User: Which surface of the target does this binder cover? The target is a UPF0033 domain-containing protein from Bacillota, possibly just one domain of it, and the binder is an 82-residue minibinder.

Target: MVDARGFSCPMPVVMTKKEIEKTKAAQLEVMVDNKVSVENITRFAQNIGYSVEVVKEGEDFKLKLKK

Starting binder: SLRAALSAIIAEIRPQYEKRLRAKPGGISEAEVARQLNIFDVIADGFKRDGLRQFANGEAPAPEIMRQVRRLVRAMVDKMLA

In silico complex, binder last:
């Protein structure tokens, strides 16, 4: 799981990229606290072959990435 | 505009990122350099498209905002290379 809450664009996307490269995981969860990060992580993840499900958790968002 | 200024910063930093990729210990293939630059371009495009909403409304950028934007692009590169 990547917890990128409190980080400004583009850092949540970069943190997600680094975790994917480190773990090579087919599934990954990412927590963010703003819609810009949701949009950018989704675009990045889809570009590299993941589907993305977004779940709103209070004021936060959980992104579920799957290959 | 702020987007144009960010584009200029990205254009300045992209070749510096490429040079640092190529200098990594253990070497790096041309295919991997191309892949990493494509990822850089995707992330940078998202920053230009969506990420600037966290700053000024798109008018000519204040010097402090431009320093913040440059710091973020540098932090992005440093993290990607780590």
């Amino acid at each position: 799981m990547v917890d990128a809450r409190g980080f400004s664009c583009p850092m949540p996307v970069v943190m997600t990229k680094k975790e994917i490269e480190k773990t090579k995981a087919a599934q990954l969860e990412v927590m963010v606290d703003n819609k810009v990060s949701v949009e950018n992580i989704t675009r990045f993840a889809q570009n590299i072959g993941y589907s993305v499900e977004v779940v709103k958790e209070g004021e936060d968002f959980k992104l579920k990435l799957k290959k | 505009s702020l987007r144009a200024a960010l584009s200029a910063i990205i254009a300045e930093i992209r070749p510096q990122y490429e040079k640092r990729l190529r200098a990594k210990p253990g070497g790096i293939s041309e295919a991997e350099v191309a892949r990493q630059l494509n990822i850089f371009d995707v992330i940078a495009d998202g920053f230009k498209r969506d990420g600037l909403r966290q700053f000024a409304n798109g008018e000519a950028p204040a010097p402090e905002i431009m320093r913040q934007v440059r710091r973020l692009v540098r932090a992005m590169v440093d993290k990607m290379l780590a």

Reply: It covers a largely hydrophobic patch formed by target Cys9, Pro10, Met11, Val13, Val14, Val36 and Phe44, along with the charged Lys17, Lys18, Glu21, Glu39 and Arg43. The binder's second and third helices supply most of the contacts. None of these binders has been made or assayed; structures and outcomes alike are computed.

User: Each round compares a mutated binder with the parent, the best design so far. Is the Q36I+I39Y version a better binder?

Reply: No, it is predicted to be far poorer. In the parent's second helix, Gln36 hydrogen-bonds to target Lys17 and Glu21, while Ile39 rests against target Lys17 and Phe44. Isoleucine cannot make those hydrogen bonds and tyrosine adds bulk, but the variant has no reliable pose, and neither mutation can be blamed alone.

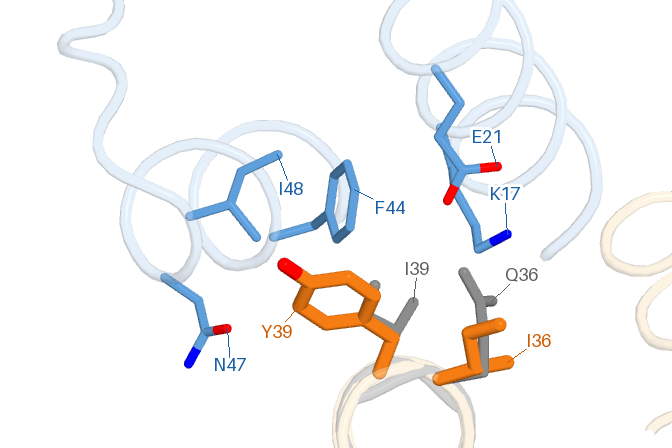
Q36I+I39Y overlaid on the parent's pose, with old side chains gray, new ones orange and target residues, including Lys17, Glu21 and Phe44, blue. Only one of the repeated predictions is pictured each time, with dashes for its possible hydrogen bonds; the discussion ignores those that don't recur across predictions.

User: Is R49G a help, a hindrance, or neither?

Reply: A large predicted hindrance. Binder Arg49 lies against target Arg43 despite their like charges. Glycine removes that contact and may loosen the second helix, though the variant cannot be placed with confidence.

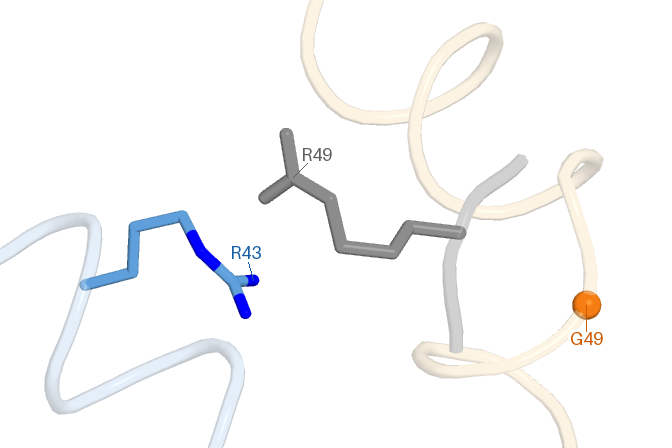
R49G overlaid on the parent's pose beside target Arg43.

User: How does Q36S affect the thermodynamic favorability of binding?

Reply: It is predicted to go down. Serine keeps no steady target contact, probably because it is too short to reach target Lys17 and Glu21 as glutamine does. Packing also shifts, with binder Ile39 leaving target Phe44 and binder Ile43 meeting it.

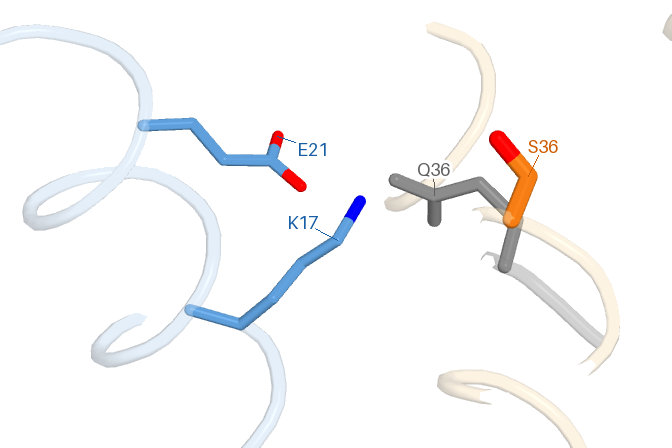
Q36S with target Lys17 and Glu21.

User: Any binding benefit from I43F+R49E?

Reply: None; the pair is a large predicted liability. Binder Ile43 sits on target Val13 and Val14, where a ring may be too bulky. Glutamate at binder position 49 could in principle attract target Arg43, but no dependable pose emerges, and the two effects cannot be separated.

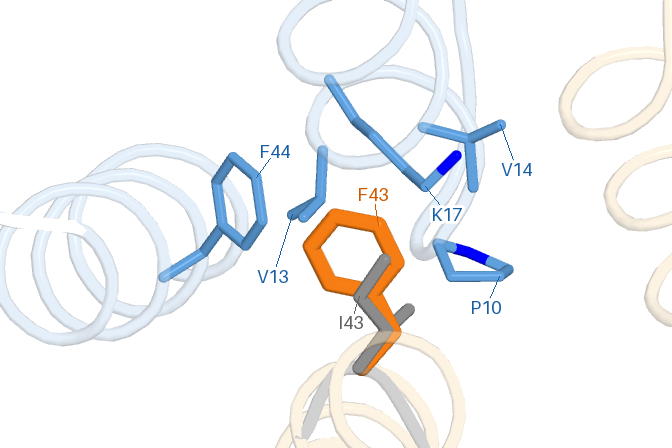
I43F overlaid on the parent's pose near target Val13, Val14 and Phe44.

User: Does the Q54I variant bind less well than the parent?

Reply: Yes, far less well in the predictions. Binder Gln54, on the second helix, hydrogen-bonds to the backbone of target Cys9. Isoleucine's side chain cannot, but with the variant's placement uncertain, that loss need not be the cause.

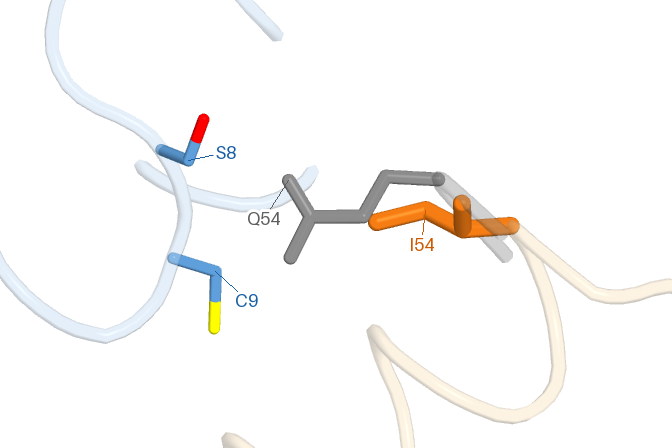
Q54I overlaid on the parent's pose near target Ser8 and Cys9.

User: Which better describes F47Y, a stronger binder or a weaker one?

Reply: A much weaker one, as modelled. Binder Phe47 covers Cys9 and Pro10 in a target loop. The added hydroxyl may be hard to accommodate in this nonpolar contact, although there is no trustworthy pose to show it.

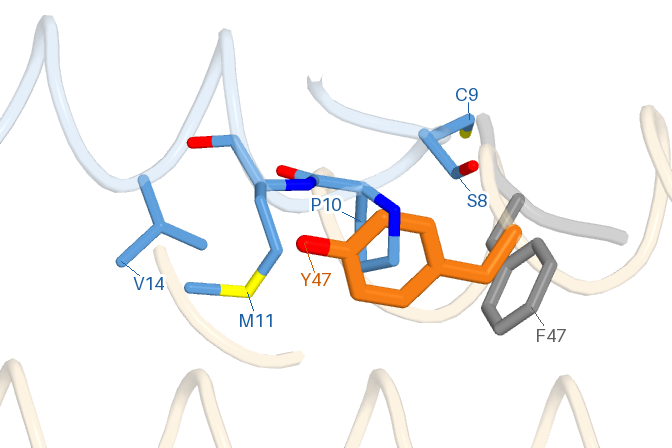
F47Y overlaid on the parent's pose near target Cys9 and Pro10.

User: Is the Q54W+A75I version a better binder than the parent?

Reply: No, it is predicted to be poorer. Tryptophan gives up the hydrogen bond to target Cys9 and finds no lasting partner. Position 75, on the binder's third helix, only grazes target Met11 with either side chain. Binder Ile43 and Lys79 also lose contact with target Val14 and Met11, respectively. Either mutation could be responsible.

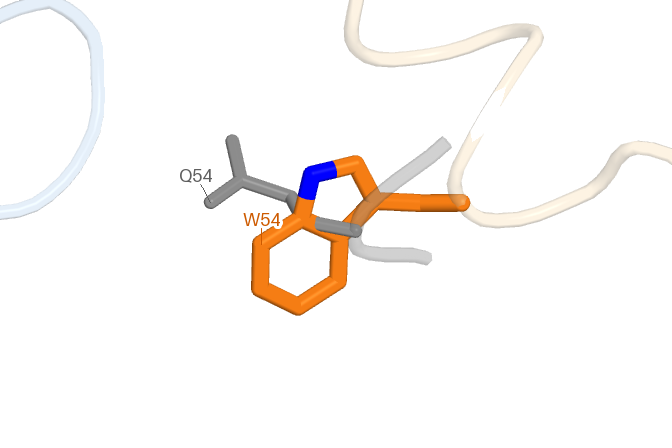
Q54W, with the parent overlaid on the variant's pose and no target residue near enough to draw.

User: What is the verdict on I39D+A82Q: help, hindrance, or neither?

Reply: A large predicted help, and this variant becomes the parent. Binder Asp39 still lies against target Lys17 and Phe44 and adds a salt bridge to that lysine, which plausibly outweighs repulsion from target Glu21. Binder Ile43 also gains contact with target Phe44. The binder's terminal residue 82 keeps its backbone hydrogen bond to target Lys18, so aspartate looks the likelier contributor, though this round does not isolate it.

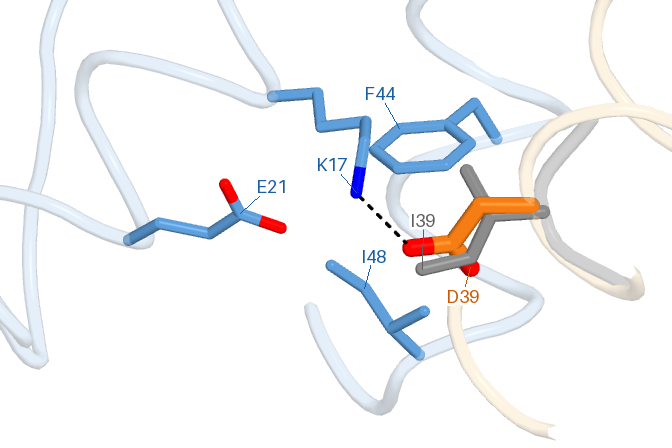
I39D with target Lys17, Glu21 and Phe44.

User: What does F47D do to the favorability of binding?

Reply: It falls sharply in the predictions, with no reliable pose. A small charged group replaces the ring covering target Cys9 and Pro10. Together with F47Y, this suggests the site prefers a fully nonpolar side chain.

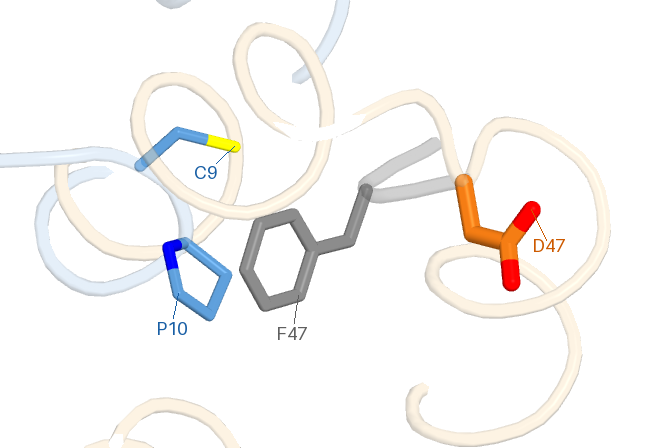
F47D overlaid on the parent's pose beside target Cys9 and Pro10.

User: Does Q36Y+K79R bring any binding benefit?

Reply: None; it is a major computed liability. Binder Tyr36 merely brushes target Lys17 and Glu21, losing glutamine's hydrogen bonds. On the third helix, Arg79 retains lysine's packing against target Met11, Val14 and Lys18, but brings its positive charge close to the last of these. Both changes may cost something.

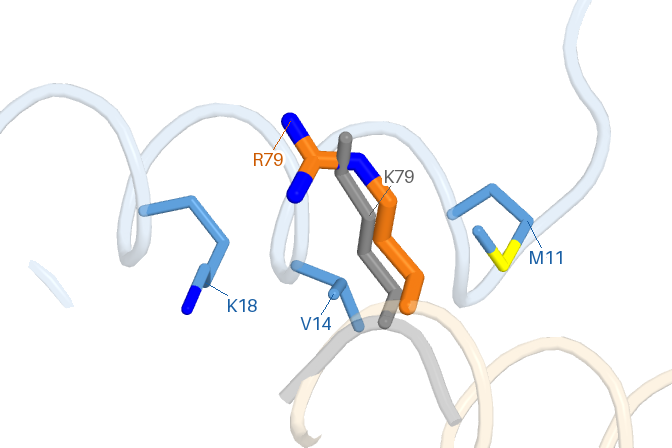
K79R with target Met11, Val14 and Lys18.

User: Does R35E+M80F bind less well than the parent?

Reply: Yes, it is expected to bind less well. Binder position 35 has no steady target contact in this parent or the variant. Binder Phe80, like methionine, touches target Val14 and Lys17 and keeps a backbone hydrogen bond to Lys18. Binder Ile43 slips off target Val14, but the contacts otherwise explain little.

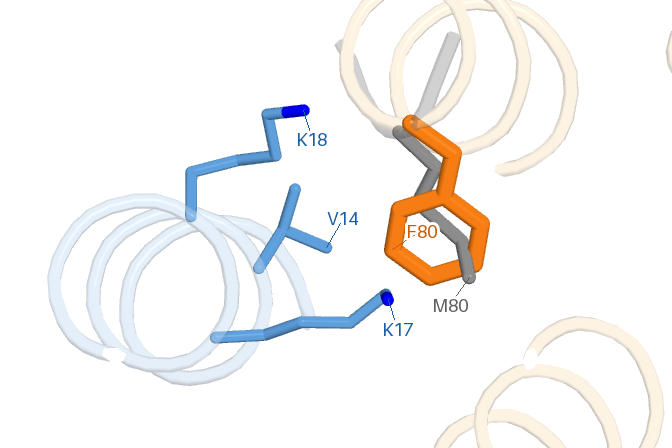
M80F with target Val14, Lys17 and Lys18.

User: Is Q36W a stronger binder or a weaker one?

Reply: A far weaker one, by prediction. Tryptophan only skims target Lys17, and the hydrogen bonds to it and target Glu21 disappear. Bulk appears to be no substitute for an amide that can both donate and accept hydrogen bonds.

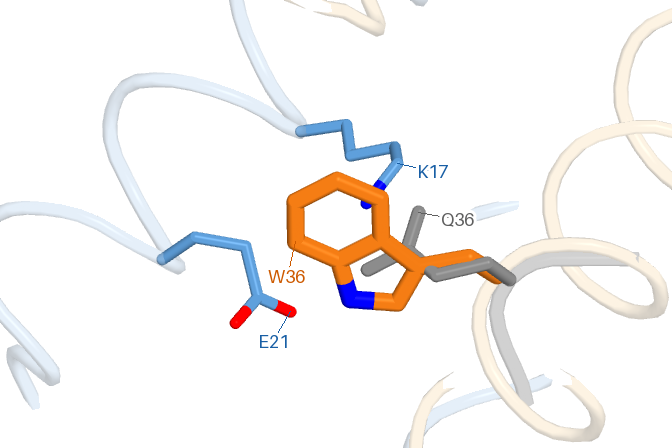
Q36W with target Lys17 and Glu21.

User: Does I43M make a better binder?

Reply: No, a poorer one in the predictions. Methionine keeps isoleucine's contacts with target Val13, Val14 and Phe44 and also reaches Lys17, while binder Met80 loses target Val14. The compact, branched isoleucine may simply fit better among its neighbors.

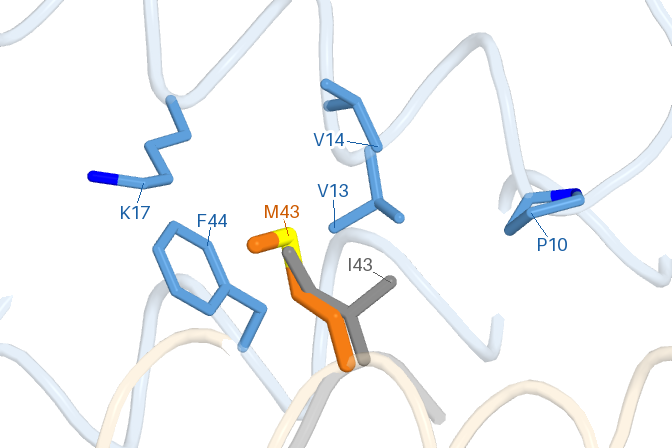
I43M with target Val13, Val14, Lys17 and Phe44.

User: Does D39S+L72F help, hinder, or do neither?

Reply: It is predicted to hinder greatly. Binder Ser39 still touches target Lys17 but loses the salt bridge and the contact with target Phe44. On the third helix, Phe72 settles against target Cys9 and Pro10, which leucine hardly reaches. The losses at binder position 39 may dominate, but the mutations are not separated.

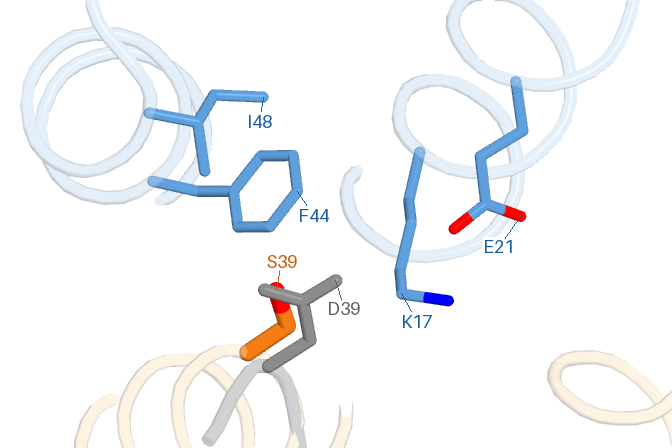
D39S with target Lys17, Glu21 and Phe44.

User: How is the favorability of binding affected by D39Q?

Reply: It drops steeply, as computed, and the pose is uncertain. Neutral glutamine cannot reproduce aspartate's salt bridge with target Lys17, so this single mutation supports the inference that the negative charge matters.

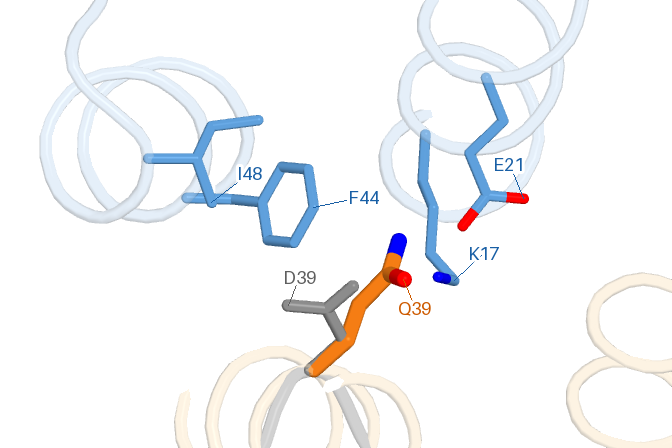
D39Q overlaid on the parent's pose near target Lys17, Glu21 and Phe44.

User: Any binding benefit from M80L?

Reply: No predicted benefit and no harm, so the parent stays. Leucine preserves methionine's contacts with target Val14 and Lys17 and the backbone hydrogen bond to Lys18. A similarly sized aliphatic side chain seems sufficient.

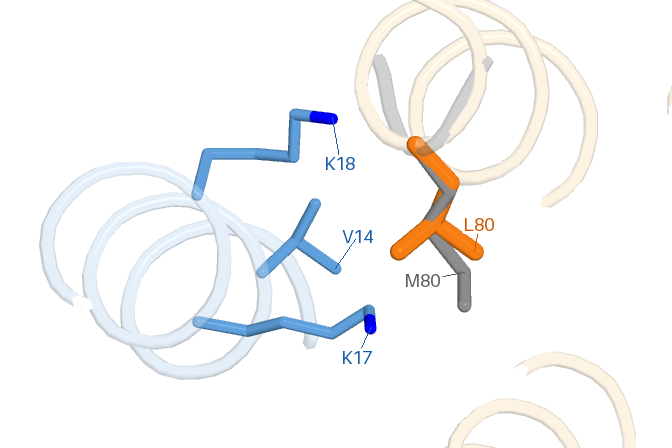
M80L with target Val14, Lys17 and Lys18.

User: Does the M80Q variant bind less well?

Reply: Yes, much less well, as modelled. Glutamine hydrogen-bonds to target Lys17 but gives up methionine's packing and the backbone bond to target Lys18. Binder Ile43 and Met76 also leave target Val14, and binder Gln54 loses its bond to target Cys9. A polar contact apparently cannot replace the hydrophobic cover over that valine.

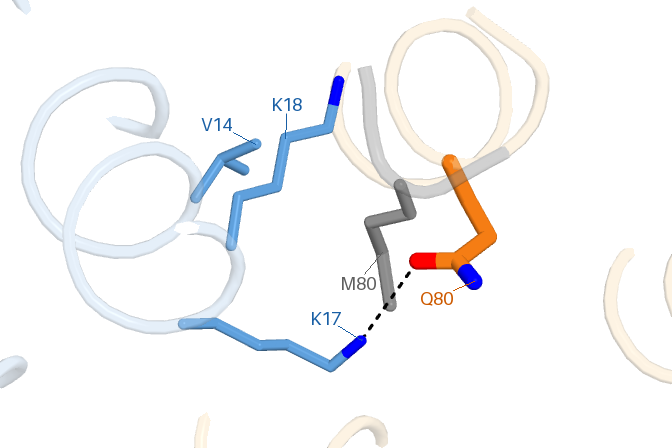
M80Q with target Val14, Lys17 and Lys18.

User: Which describes Q54R, a stronger binder or a weaker one?

Reply: A stronger one, by prediction, and it becomes the parent. Arginine loses the hydrogen bond to target Cys9 and has no steady partner, so its own contacts do not explain the gain. Elsewhere, binder Arg35, Val42 and Asp50 gain packing against target Glu21, Asn47 and Val36, respectively, and that aspartate no longer sits close to the like-charged target Glu39. These shifts may help, though some packing on target Val14 and Phe44 is lost.

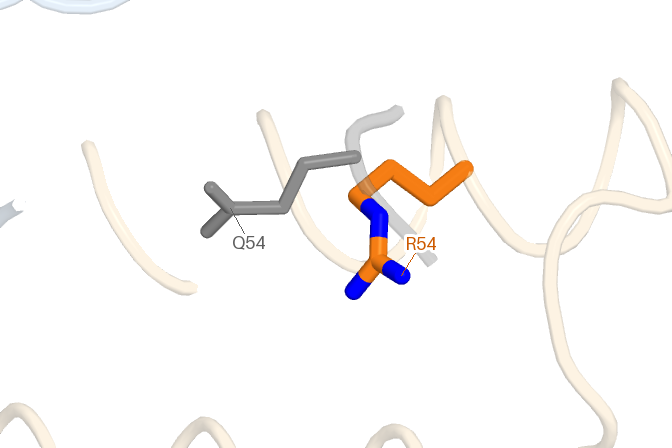
Q54R, with the earlier parent overlaid on the variant's pose and no target residue near enough to draw.

User: Is the Q36Y+A75G version a better binder than the parent?

Reply: No, it is predicted to be far poorer. Tyrosine again forfeits the hydrogen bonds to target Lys17 and Glu21. Binder Ala75 rests on target Pro10 in this parent, whereas glycine scarcely reaches it and may destabilize the helix. Either could contribute.

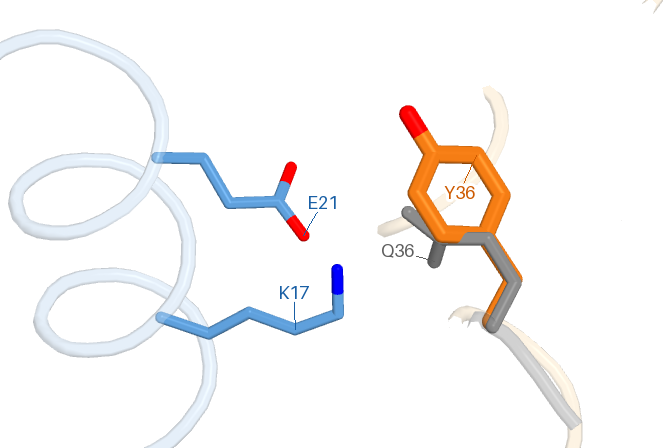
Q36Y with target Lys17 and Glu21.

User: Which design is best overall, and what does this target want?

Reply: The best carries I39D+Q54R+A82Q. It is predicted to bind far better than the start, with a confidently modelled interface.

Final binder: SLRAALSAIIAEIRPQYEKRLRAKPGGISEAEVARQLNDFDVIADGFKRDGLRRFANGEAPAPEIMRQVRRLVRAMVDKMLQ

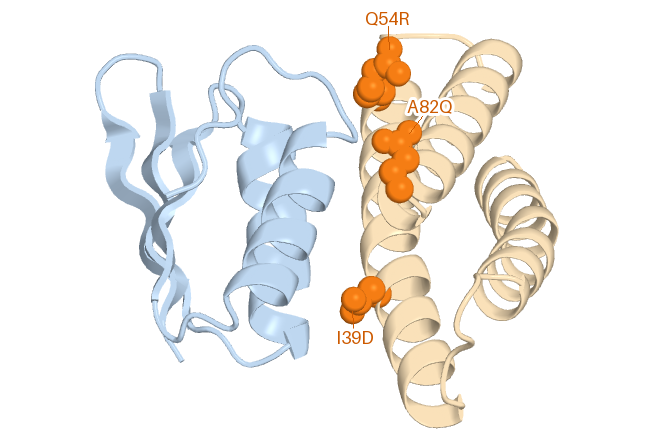
The whole final complex, with the target pale blue, the binder pale orange and the side chains changed by I39D+Q54R+A82Q as orange spheres.

The predictions favor a closely fitted hydrophobic center: binder Ile43 against target Val13 and Phe44, binder Phe47 over target Cys9 and Pro10, and methionine or leucine at binder position 80 on target Val14. Binder Met76 and Lys79 extend this cover over target Pro10 and Met11.

Beside that center, they favor matched polar groups, with binder Gln36 hydrogen-bonding to target Lys17 and Glu21, and binder Asp39 pairing with the same lysine. Arginine fares best among the residues tried at binder positions 49 and 54, for reasons the contacts leave unclear.

On the binder, the predictions argue against short or bulky hydrophobic replacements for Gln36, neutralizing Asp39, longer or larger side chains at 43, polar groups at 47 or 80, glycine at 49 and hydrophobic residues at 54.